# A nanobody against benzoyl-CoA oxygenase

## The starting design and how it sat

The starting design was a 122-residue nanobody (VHH) directed at benzoyl-CoA oxygenase from an Acidobacteriota bacterium, possibly a single domain of that protein. Every complex described here was modeled, and every binding outcome was predicted rather than measured.

Target sequence: MLVERELIHDPKSGTASLWSALREVMDPEVPVSLVDLGLIYDVRRLKGRVEVDLSFTATACPAMNFIQEDIRERLLAEPGIKEVSTQVVWEPPWTPDRISETGKKQLEGFGISL

Starting nanobody: QVQLVESGGGLVQAGGSLRLSCAASGRTSSITLVGWFRQAPGKERDIVAAISIINGKTYYADSVKGRFTISRDNAKNTVYLQMNSLKPEDTAVYYCNAKVSKGSPWVTEDSWGQGTQVTVSS

Backbone model:
């Protein structure tokens, strides 16, 4: 019983490979992954089902559906994943503070100021 | 400043093909993403296809997958939309859009072309 509850309540150990896979999904406008831009707010997994909370930088853009397709395609390629859903969330609003240190270095190397 | 000029629209029979061109001029080195949109009378403007200038990845709306191909020619600063197996429901004004970086990843500007009419007759 206690072991069962620990497995249920350890979502990060069950999603670490999913977060790593998402670092391969790139933003179409800058050379940085969605994870390093801070656009992936959460990844949740139950067996073969994955839910991803995704945000965008201020306003909805026409590419939102394309980015969601990229996420689904990449995660469905992971072992044991059978279903992937994405939700766009606007709260809390994305800010540049969510960009990782890796993302900041990549943007500076591309010539984009922070 | 980025200017976009579309060309290649016209009247075509169902099942036919057209190739649209979007020629970019001005500060083209700041363009990061180019898309084609279309708008039929009384409808919203919808995205059709896009190509990332940064990584070359292409994107397509479900309604055109397998029939339309977006591509670019770096030497000419031109993006193309090859439209095959055209249907009457593809009839619309097609617009080119470019996302232009303004120095930050969250600060971009849209540039739009004037539009080119595509009419597919049955």
């Amino acid at each position: 019983m206690l072991v069962e509850r620990e497995l249920i309540h350890d979502p990060k150990s069950g999603t670490a490979s999913l977060w790593s896979a998402l670092r391969e999904v790139m933003d179409p406008e800058v050379p940085v992954s969605l994870v390093d831009l801070g656009l992936i707010y959460d990844v949740r997994r139950l067996k073969g089902r994955v839910e991803v909370d995704l945000s965008f930088t201020a306003t909805a853009c026409p590419a939102m559906n394309f980015i969601q397709e990229d996420i689904r395609e990449r995660l469905l390629a992971e072992p044991g994943i059978k279903e992937v859903s994405t939700q766009v969330v606007w709260e809390p609003p994305w800010t540049p503070d969510r960009i990782s240190e890796t993302g900041k270095k990549q943007l500076e190397g591309f010539g984009i100021s922070l | 400043q980025v200017q976009l000029v579309e060309s290649g629209g016209g009247l075509v029979q169902a099942g036919g093909s057209l190739r649209l061109s979007c020629a970019a001029s001005g500060r083209t080195s700041s363009i990061t993403l180019v898309g084609w949109f279309r708008q039929a009378p009384g409808k919203e403007r919808d995205i059709v296809a896009a190509i990332s200038i940064i990584n070359g990845k292409t994107y397509y709306a479900d309604s055109v997958k397998g029939r339309f191909t977006i591509s670019r020619d770096n030497a000419k600063n031109t993006v193309y939309l090859q439209m095959n197996s055209l249907k009457p429901e593809d009839t619309a004004v097609y617009y080119c859009n470019a996302k232009v970086s303004k120095g930050s990843p969250w600060v971009t500007e849209d540039s739009w072309g004037q539009g080119t009419q595509v009419t597919v007759s049955s």

Residues are numbered sequentially along each chain, not by an antibody scheme, and all changes were in the nanobody.

CDR1 and CDR2 met the target loop around P28 and E29. CDR2 and the neighboring framework also covered target P62 and the helix carrying F66, E69 and D70. CDR3 lay against a largely hydrophobic patch that included target W94, P96, L107 and L114. Each mutant was compared with the parent sequence, meaning the best design up to that point.

## The CDRs around target E29 and F66

The first mutant, S104I/T108Y, altered CDR3 residues that only grazed target I112 and E29, respectively. Computed binding went down sharply. No reliable complex emerged, so neither change could be singled out.

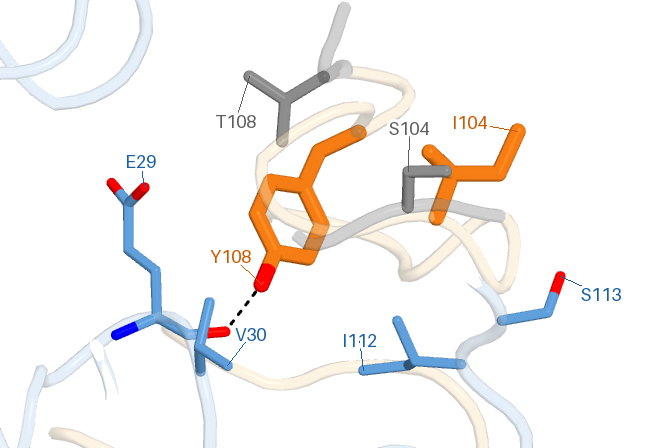
S104I/T108Y near target E29, V30, I112 and S113, with old side chains gray, new ones orange and target residues blue. Here and below, any dashes link polar atoms that lie close in one sampled model; the description keeps to bonds found in a majority of the models.

In T32N/N55Y, the CDR1 threonine had rested on target E29, while the CDR2 asparagine had brushed M26 and D27. This was a far poorer predicted binder. Its placement was uncertain, leaving no contacts to explain the loss.

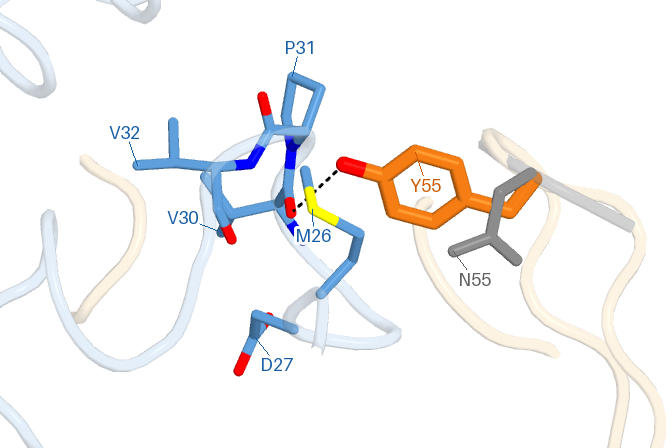
N55Y beside target M26, D27, V30 and P31.

T32I/W106L replaced the same threonine and the CDR3 tryptophan lying against target T57, W94, P96 and L114. The pair was expected to hurt badly, and the model found no convincing fit. Leucine might have underfilled that patch, though either change could have been responsible.

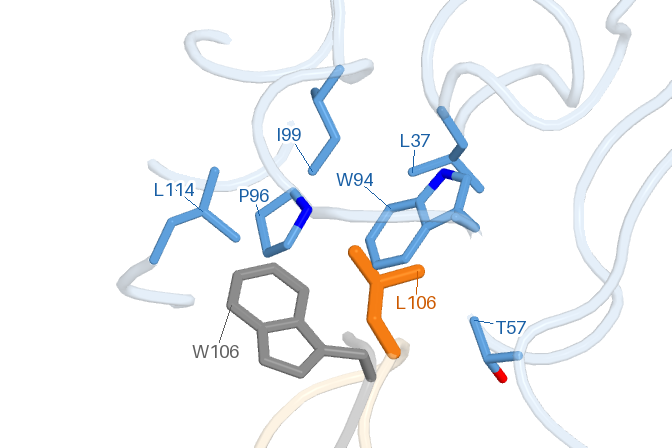
W106L among target T57, W94, P96 and L114.

A50E put a glutamate where a CDR2 alanine had touched target F66. It came out far behind in the prediction, without a dependable pose. Burying a negative charge against a phenyl ring was the probable cost.

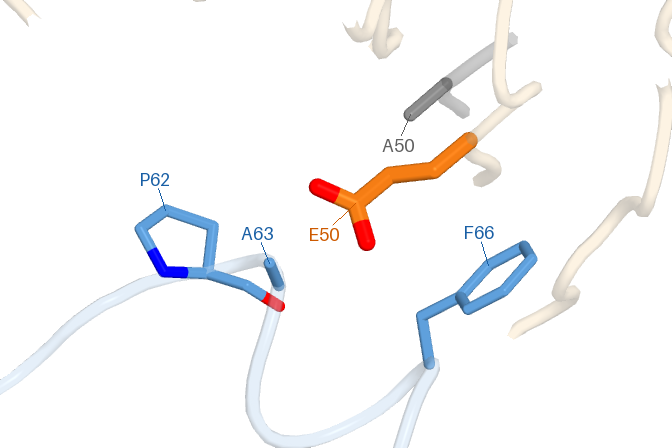
A50E facing target P62, A63 and F66.

T32I/I54F combined the CDR1 change with a replacement of the CDR2 isoleucine that contacted target E29, P31 and F110. Computed binding fell steeply. The complex was too uncertain to show what the phenylalanine did.

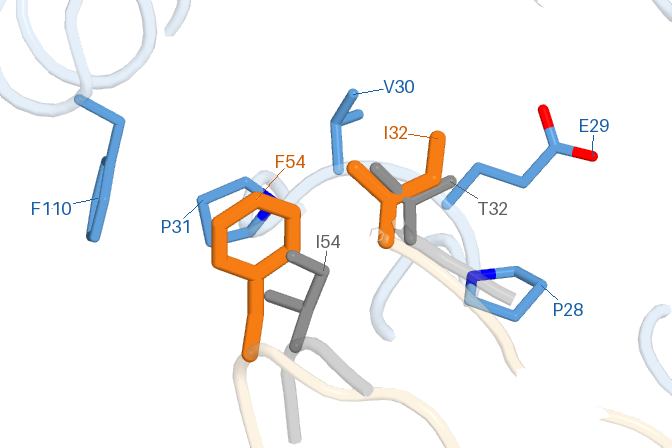
T32I/I54F around target E29, P31 and F110.

T32I was then tested alone, again replacing the threonine on target E29. It was predicted to impair binding severely, with no trustworthy placement. Losing a hydroxyl beside the target's carboxylate was a plausible cause. This change could also have accounted for both double mutants containing it, so they said little about W106L or I54F.

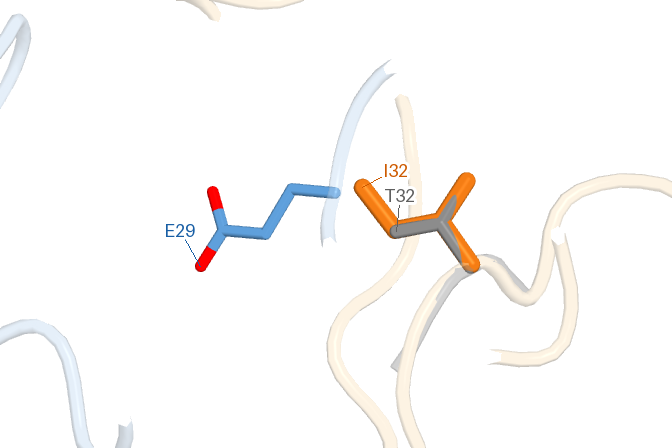
T32I next to target E29.

I54W/G103E replaced the isoleucine on target E29, P31 and F110, along with a CDR3 glycine at the fringe of I112 and S113. The mutant came out far ahead in the prediction and became the parent sequence. W54 kept the old contacts, added target M26 and V30, and hydrogen-bonded to the backbone of D27 and V30. Nanobody T32 also gained a hydrogen bond to target E29. Since E103 only skimmed target S113, the tryptophan's broad ring and polar contacts were the likelier explanation, although the changes were never separated.

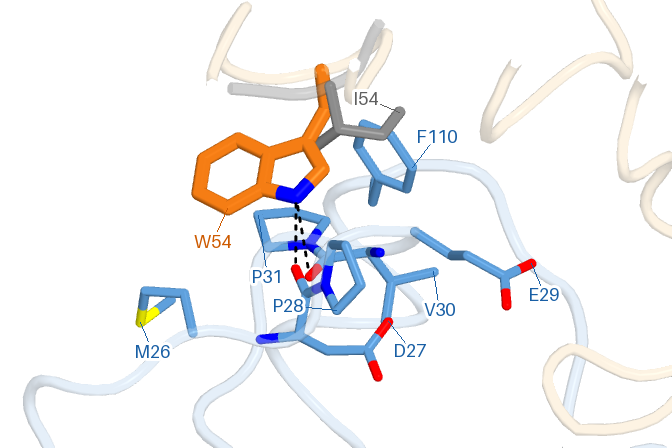
I54W against the target loop from M26 to P31, and F110.

## CDR2 and the tip of CDR3

P105A trimmed a CDR3 proline that touched target L107 and I112. Predicted binding was essentially unchanged, and the parent sequence stayed. Alanine retained only L107, suggesting that neither the proline ring nor its I112 contact mattered much.

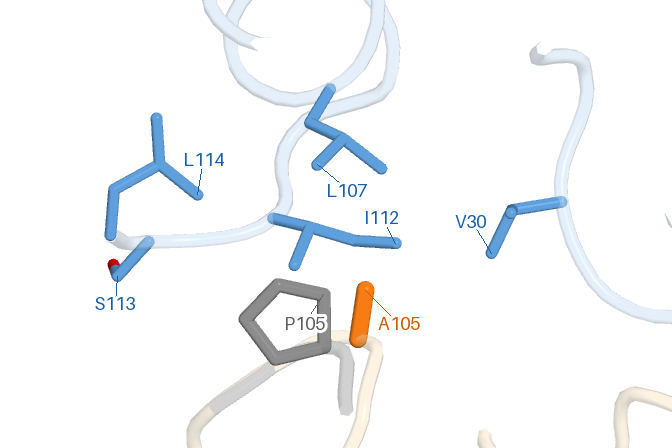
P105A near target V30, L107 and I112.

Y59R/K99H replaced a CDR2 tyrosine, which lay on target P28 and F66 and hydrogen-bonded to D70, and a CDR3 lysine resting on E29. It was a poorer predicted binder. R59 formed salt bridges with target E69, D70 and E73 but left P28, while H99 hydrogen-bonded to E29 and reached P62. Nanobody L33 picked up target P62, A63 and F66, and framework I47 lost F66. The new polar contacts apparently did not pay for this rearrangement.

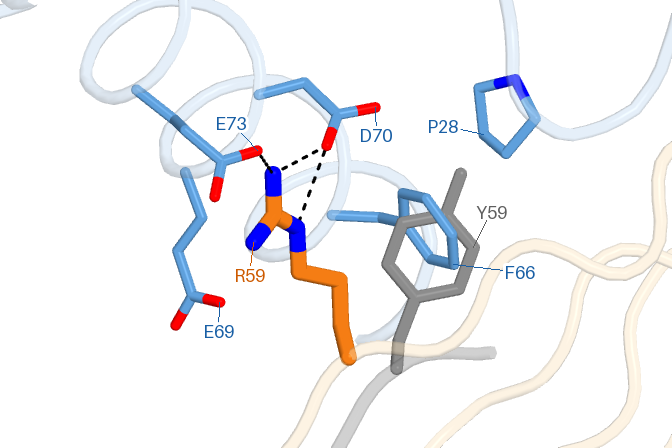
Y59R with target P28, F66, E69, D70 and E73.

S52Y enlarged a CDR2 serine that sat against target P28 and hydrogen-bonded to its backbone. The change was expected to hurt greatly, and no credible complex formed. Tyrosine was probably too large to sit so close or preserve that bond.

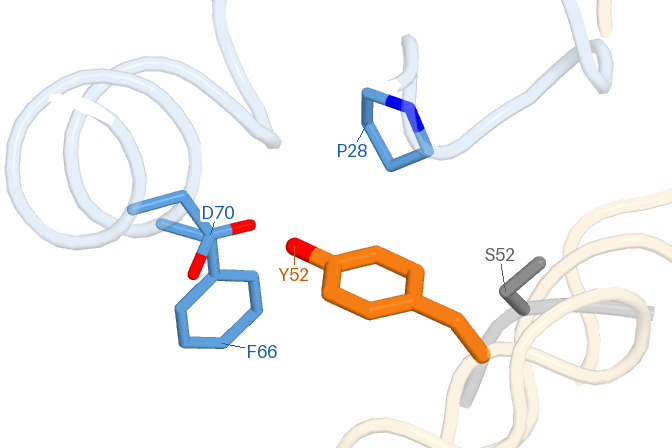
S52Y near target P28, F66 and D70.

W54F/W106L replaced the tryptophan on the target's M26–P31 loop and the one on T57, W94, P96, I99 and L114. Computed binding dropped heavily. F54 touched target P28 but lost M26, F110 and the backbone hydrogen bonds, and L106 hardly reached I99. Nanobody T32 lost its hydrogen bond too. Both smaller side chains seemed to leave their sites underfilled.

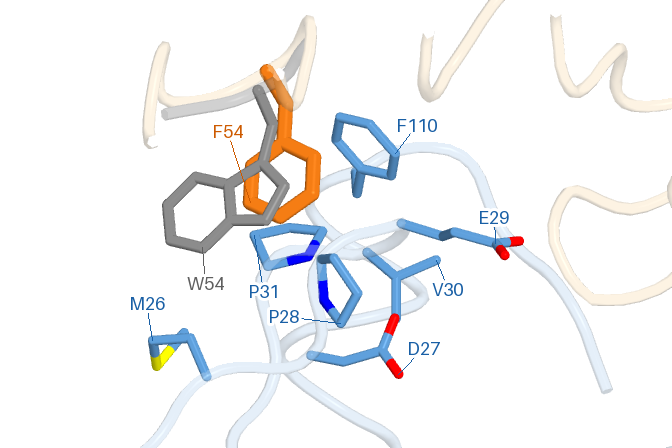
W54F beside target M26 to P31, and F110.

W54F/W106F put phenylalanine at those same two sites. It came out behind in the prediction, though less drastically. The losses at nanobody positions 54 and 32 recurred, but F106 covered target L37, T57, W94, I99 and L114. As the two mutants differed only at 106, an aromatic ring appeared to suit that patch better than leucine.

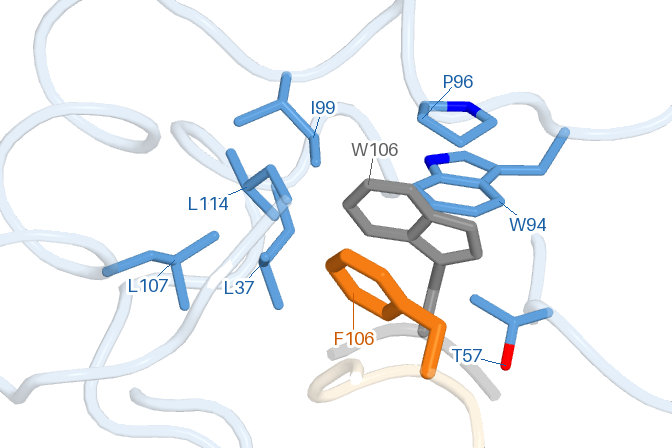
W106F among target L37, T57, W94, I99 and L114.

P105Y placed a tyrosine where proline had met target L107 and I112. It was predicted to improve binding and was carried into the parent sequence. Y105 kept L107, reached target V30, L37, T57 and W94, and hydrogen-bonded to D27. The ring likely filled hydrophobic space that proline and alanine had left empty, while its hydroxyl found a polar partner.

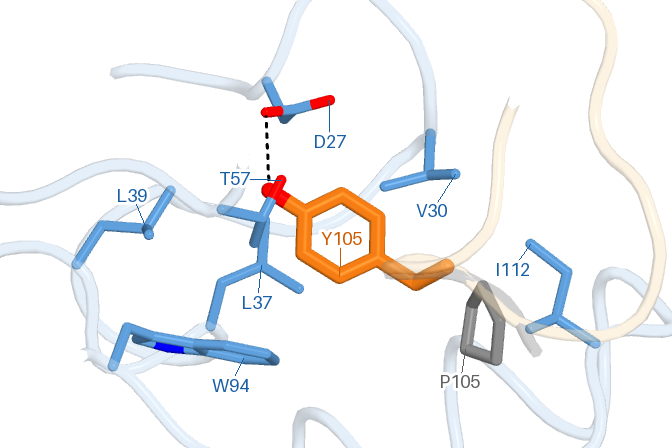
P105Y with target D27, V30, L37, T57 and W94.

S104V changed the serine at the margin of target I112 and S113. Computed binding held about level, so it was not kept. Valine remained peripheral, which probably explained the indifference. Elsewhere, nanobody Y105 gained a backbone hydrogen bond with target S113 and nanobody K57 leaned on D70, while W54 lost target F110.

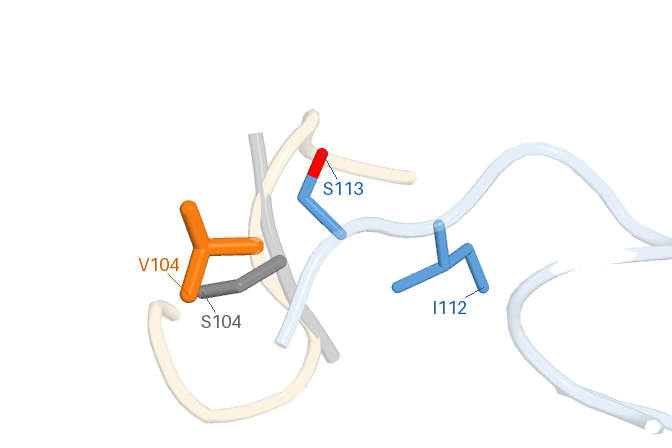
S104V beside target I112 and S113.

## The face against the F66 helix

Y59Q replaced the tyrosine spanning target P28 and F66. It made no real difference to the prediction and was not adopted. Glutamine stayed on F66 and hydrogen-bonded to its backbone and to target D70, while nanobody L33 took up P28. These contacts may have compensated for the missing ring.

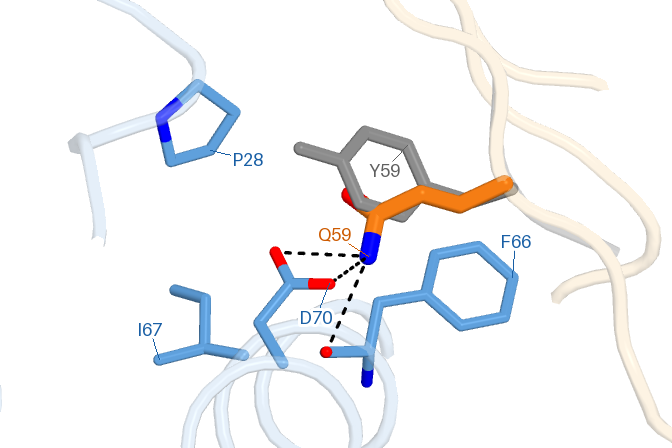
Y59Q near target P28, F66 and D70.

Y59R, this time alone, removed the same tyrosine from target P28 and F66. Computed binding went down, despite salt bridges to target D70 and E73. As before, nanobody L33 gained target A63 and F66 while I47 lost F66, and here W54 also lost F110. The long, charged side chain may have disturbed the packing for little return, since exposed salt bridges often contribute weakly.

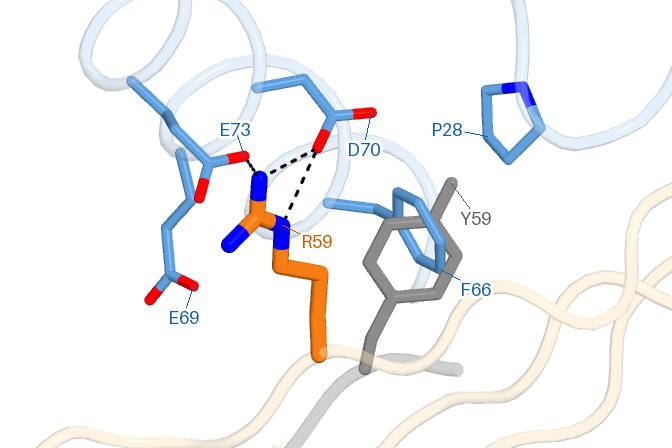
Y59R facing target F66, E69, D70 and E73.

K57L removed the CDR2 lysine that formed a salt bridge with target D70. The result was a much poorer predicted binder. Leucine made only glancing contact with F66. Nanobody W54, Y59 and Y105 lost target F110, P28 and W94, respectively, though W54 and Y105 gained contacts near D27 and P28. This particular charge pair probably helped hold the interface in position.

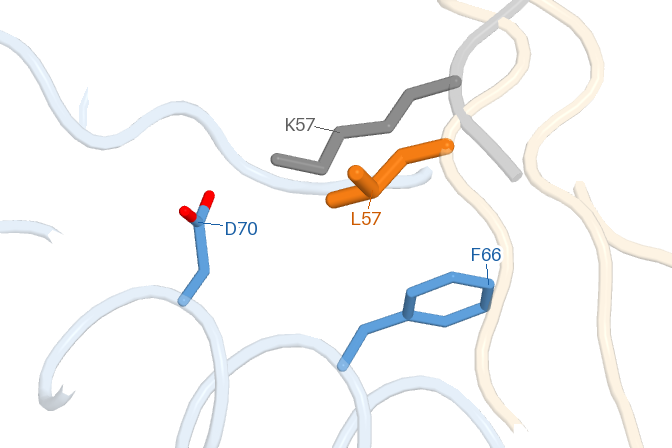
K57L near target F66 and D70.

A50L/S104G changed the alanine on target F66 and the serine skirting I112 and S113. The mutant came out ahead in the prediction and became the parent sequence. L50 contacted target A63 as well as F66, while G104 stayed marginal. The framework K65 salt bridge to target E69 disappeared, as did nanobody K99's contact with E29. Fuller hydrophobic packing at 50 was the likely benefit, but the glycine's share was not isolated.

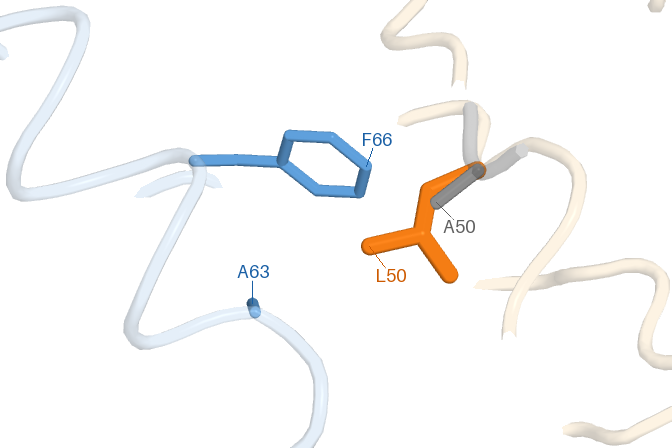
A50L against target A63 and F66.

## The assembled interface

The best design carried A50L/I54W/G103E/S104G/P105Y. It was a far better predicted binder than the start, with a confidently modeled interface.

Final nanobody: QVQLVESGGGLVQAGGSLRLSCAASGRTSSITLVGWFRQAPGKERDIVALISIWNGKTYYADSVKGRFTISRDNAKNTVYLQMNSLKPEDTAVYYCNAKVSKEGYWVTEDSWGQGTQVTVSS

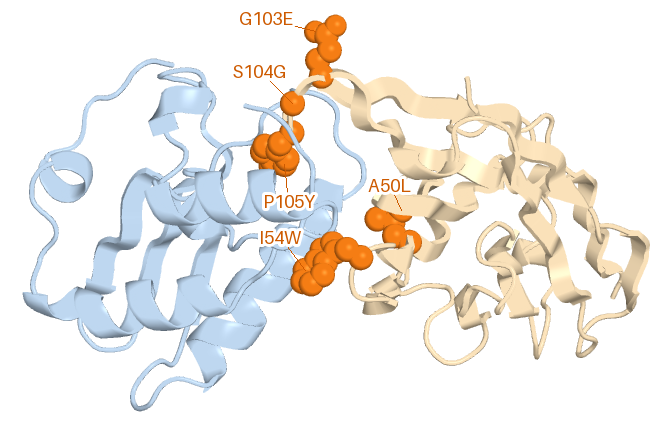
The whole final complex, with the target pale blue, the nanobody pale orange and side chains differing from the start as orange spheres.

On the target's M26–P31 loop, the predictions favored nanobody W54 for broad packing and backbone hydrogen bonds, with small hydroxyl-bearing residues at 32 and 52. On the patch around target W94, they favored large aromatics, Y105 and W106, with the tyrosine also reaching target D27. At the helix, they favored hydrophobic L50 over target A63 and F66, lysine at 57 opposite target D70, and tyrosine or glutamine at 59. Nanobody position 104 was more permissive, accommodating serine, valine or glycine.

The predictions argued against isoleucine at 32, glutamate at 50, a bulky residue at 52, loss of the charge at 57, arginine at 59, and shrinking the tryptophans at 54 and 106 together.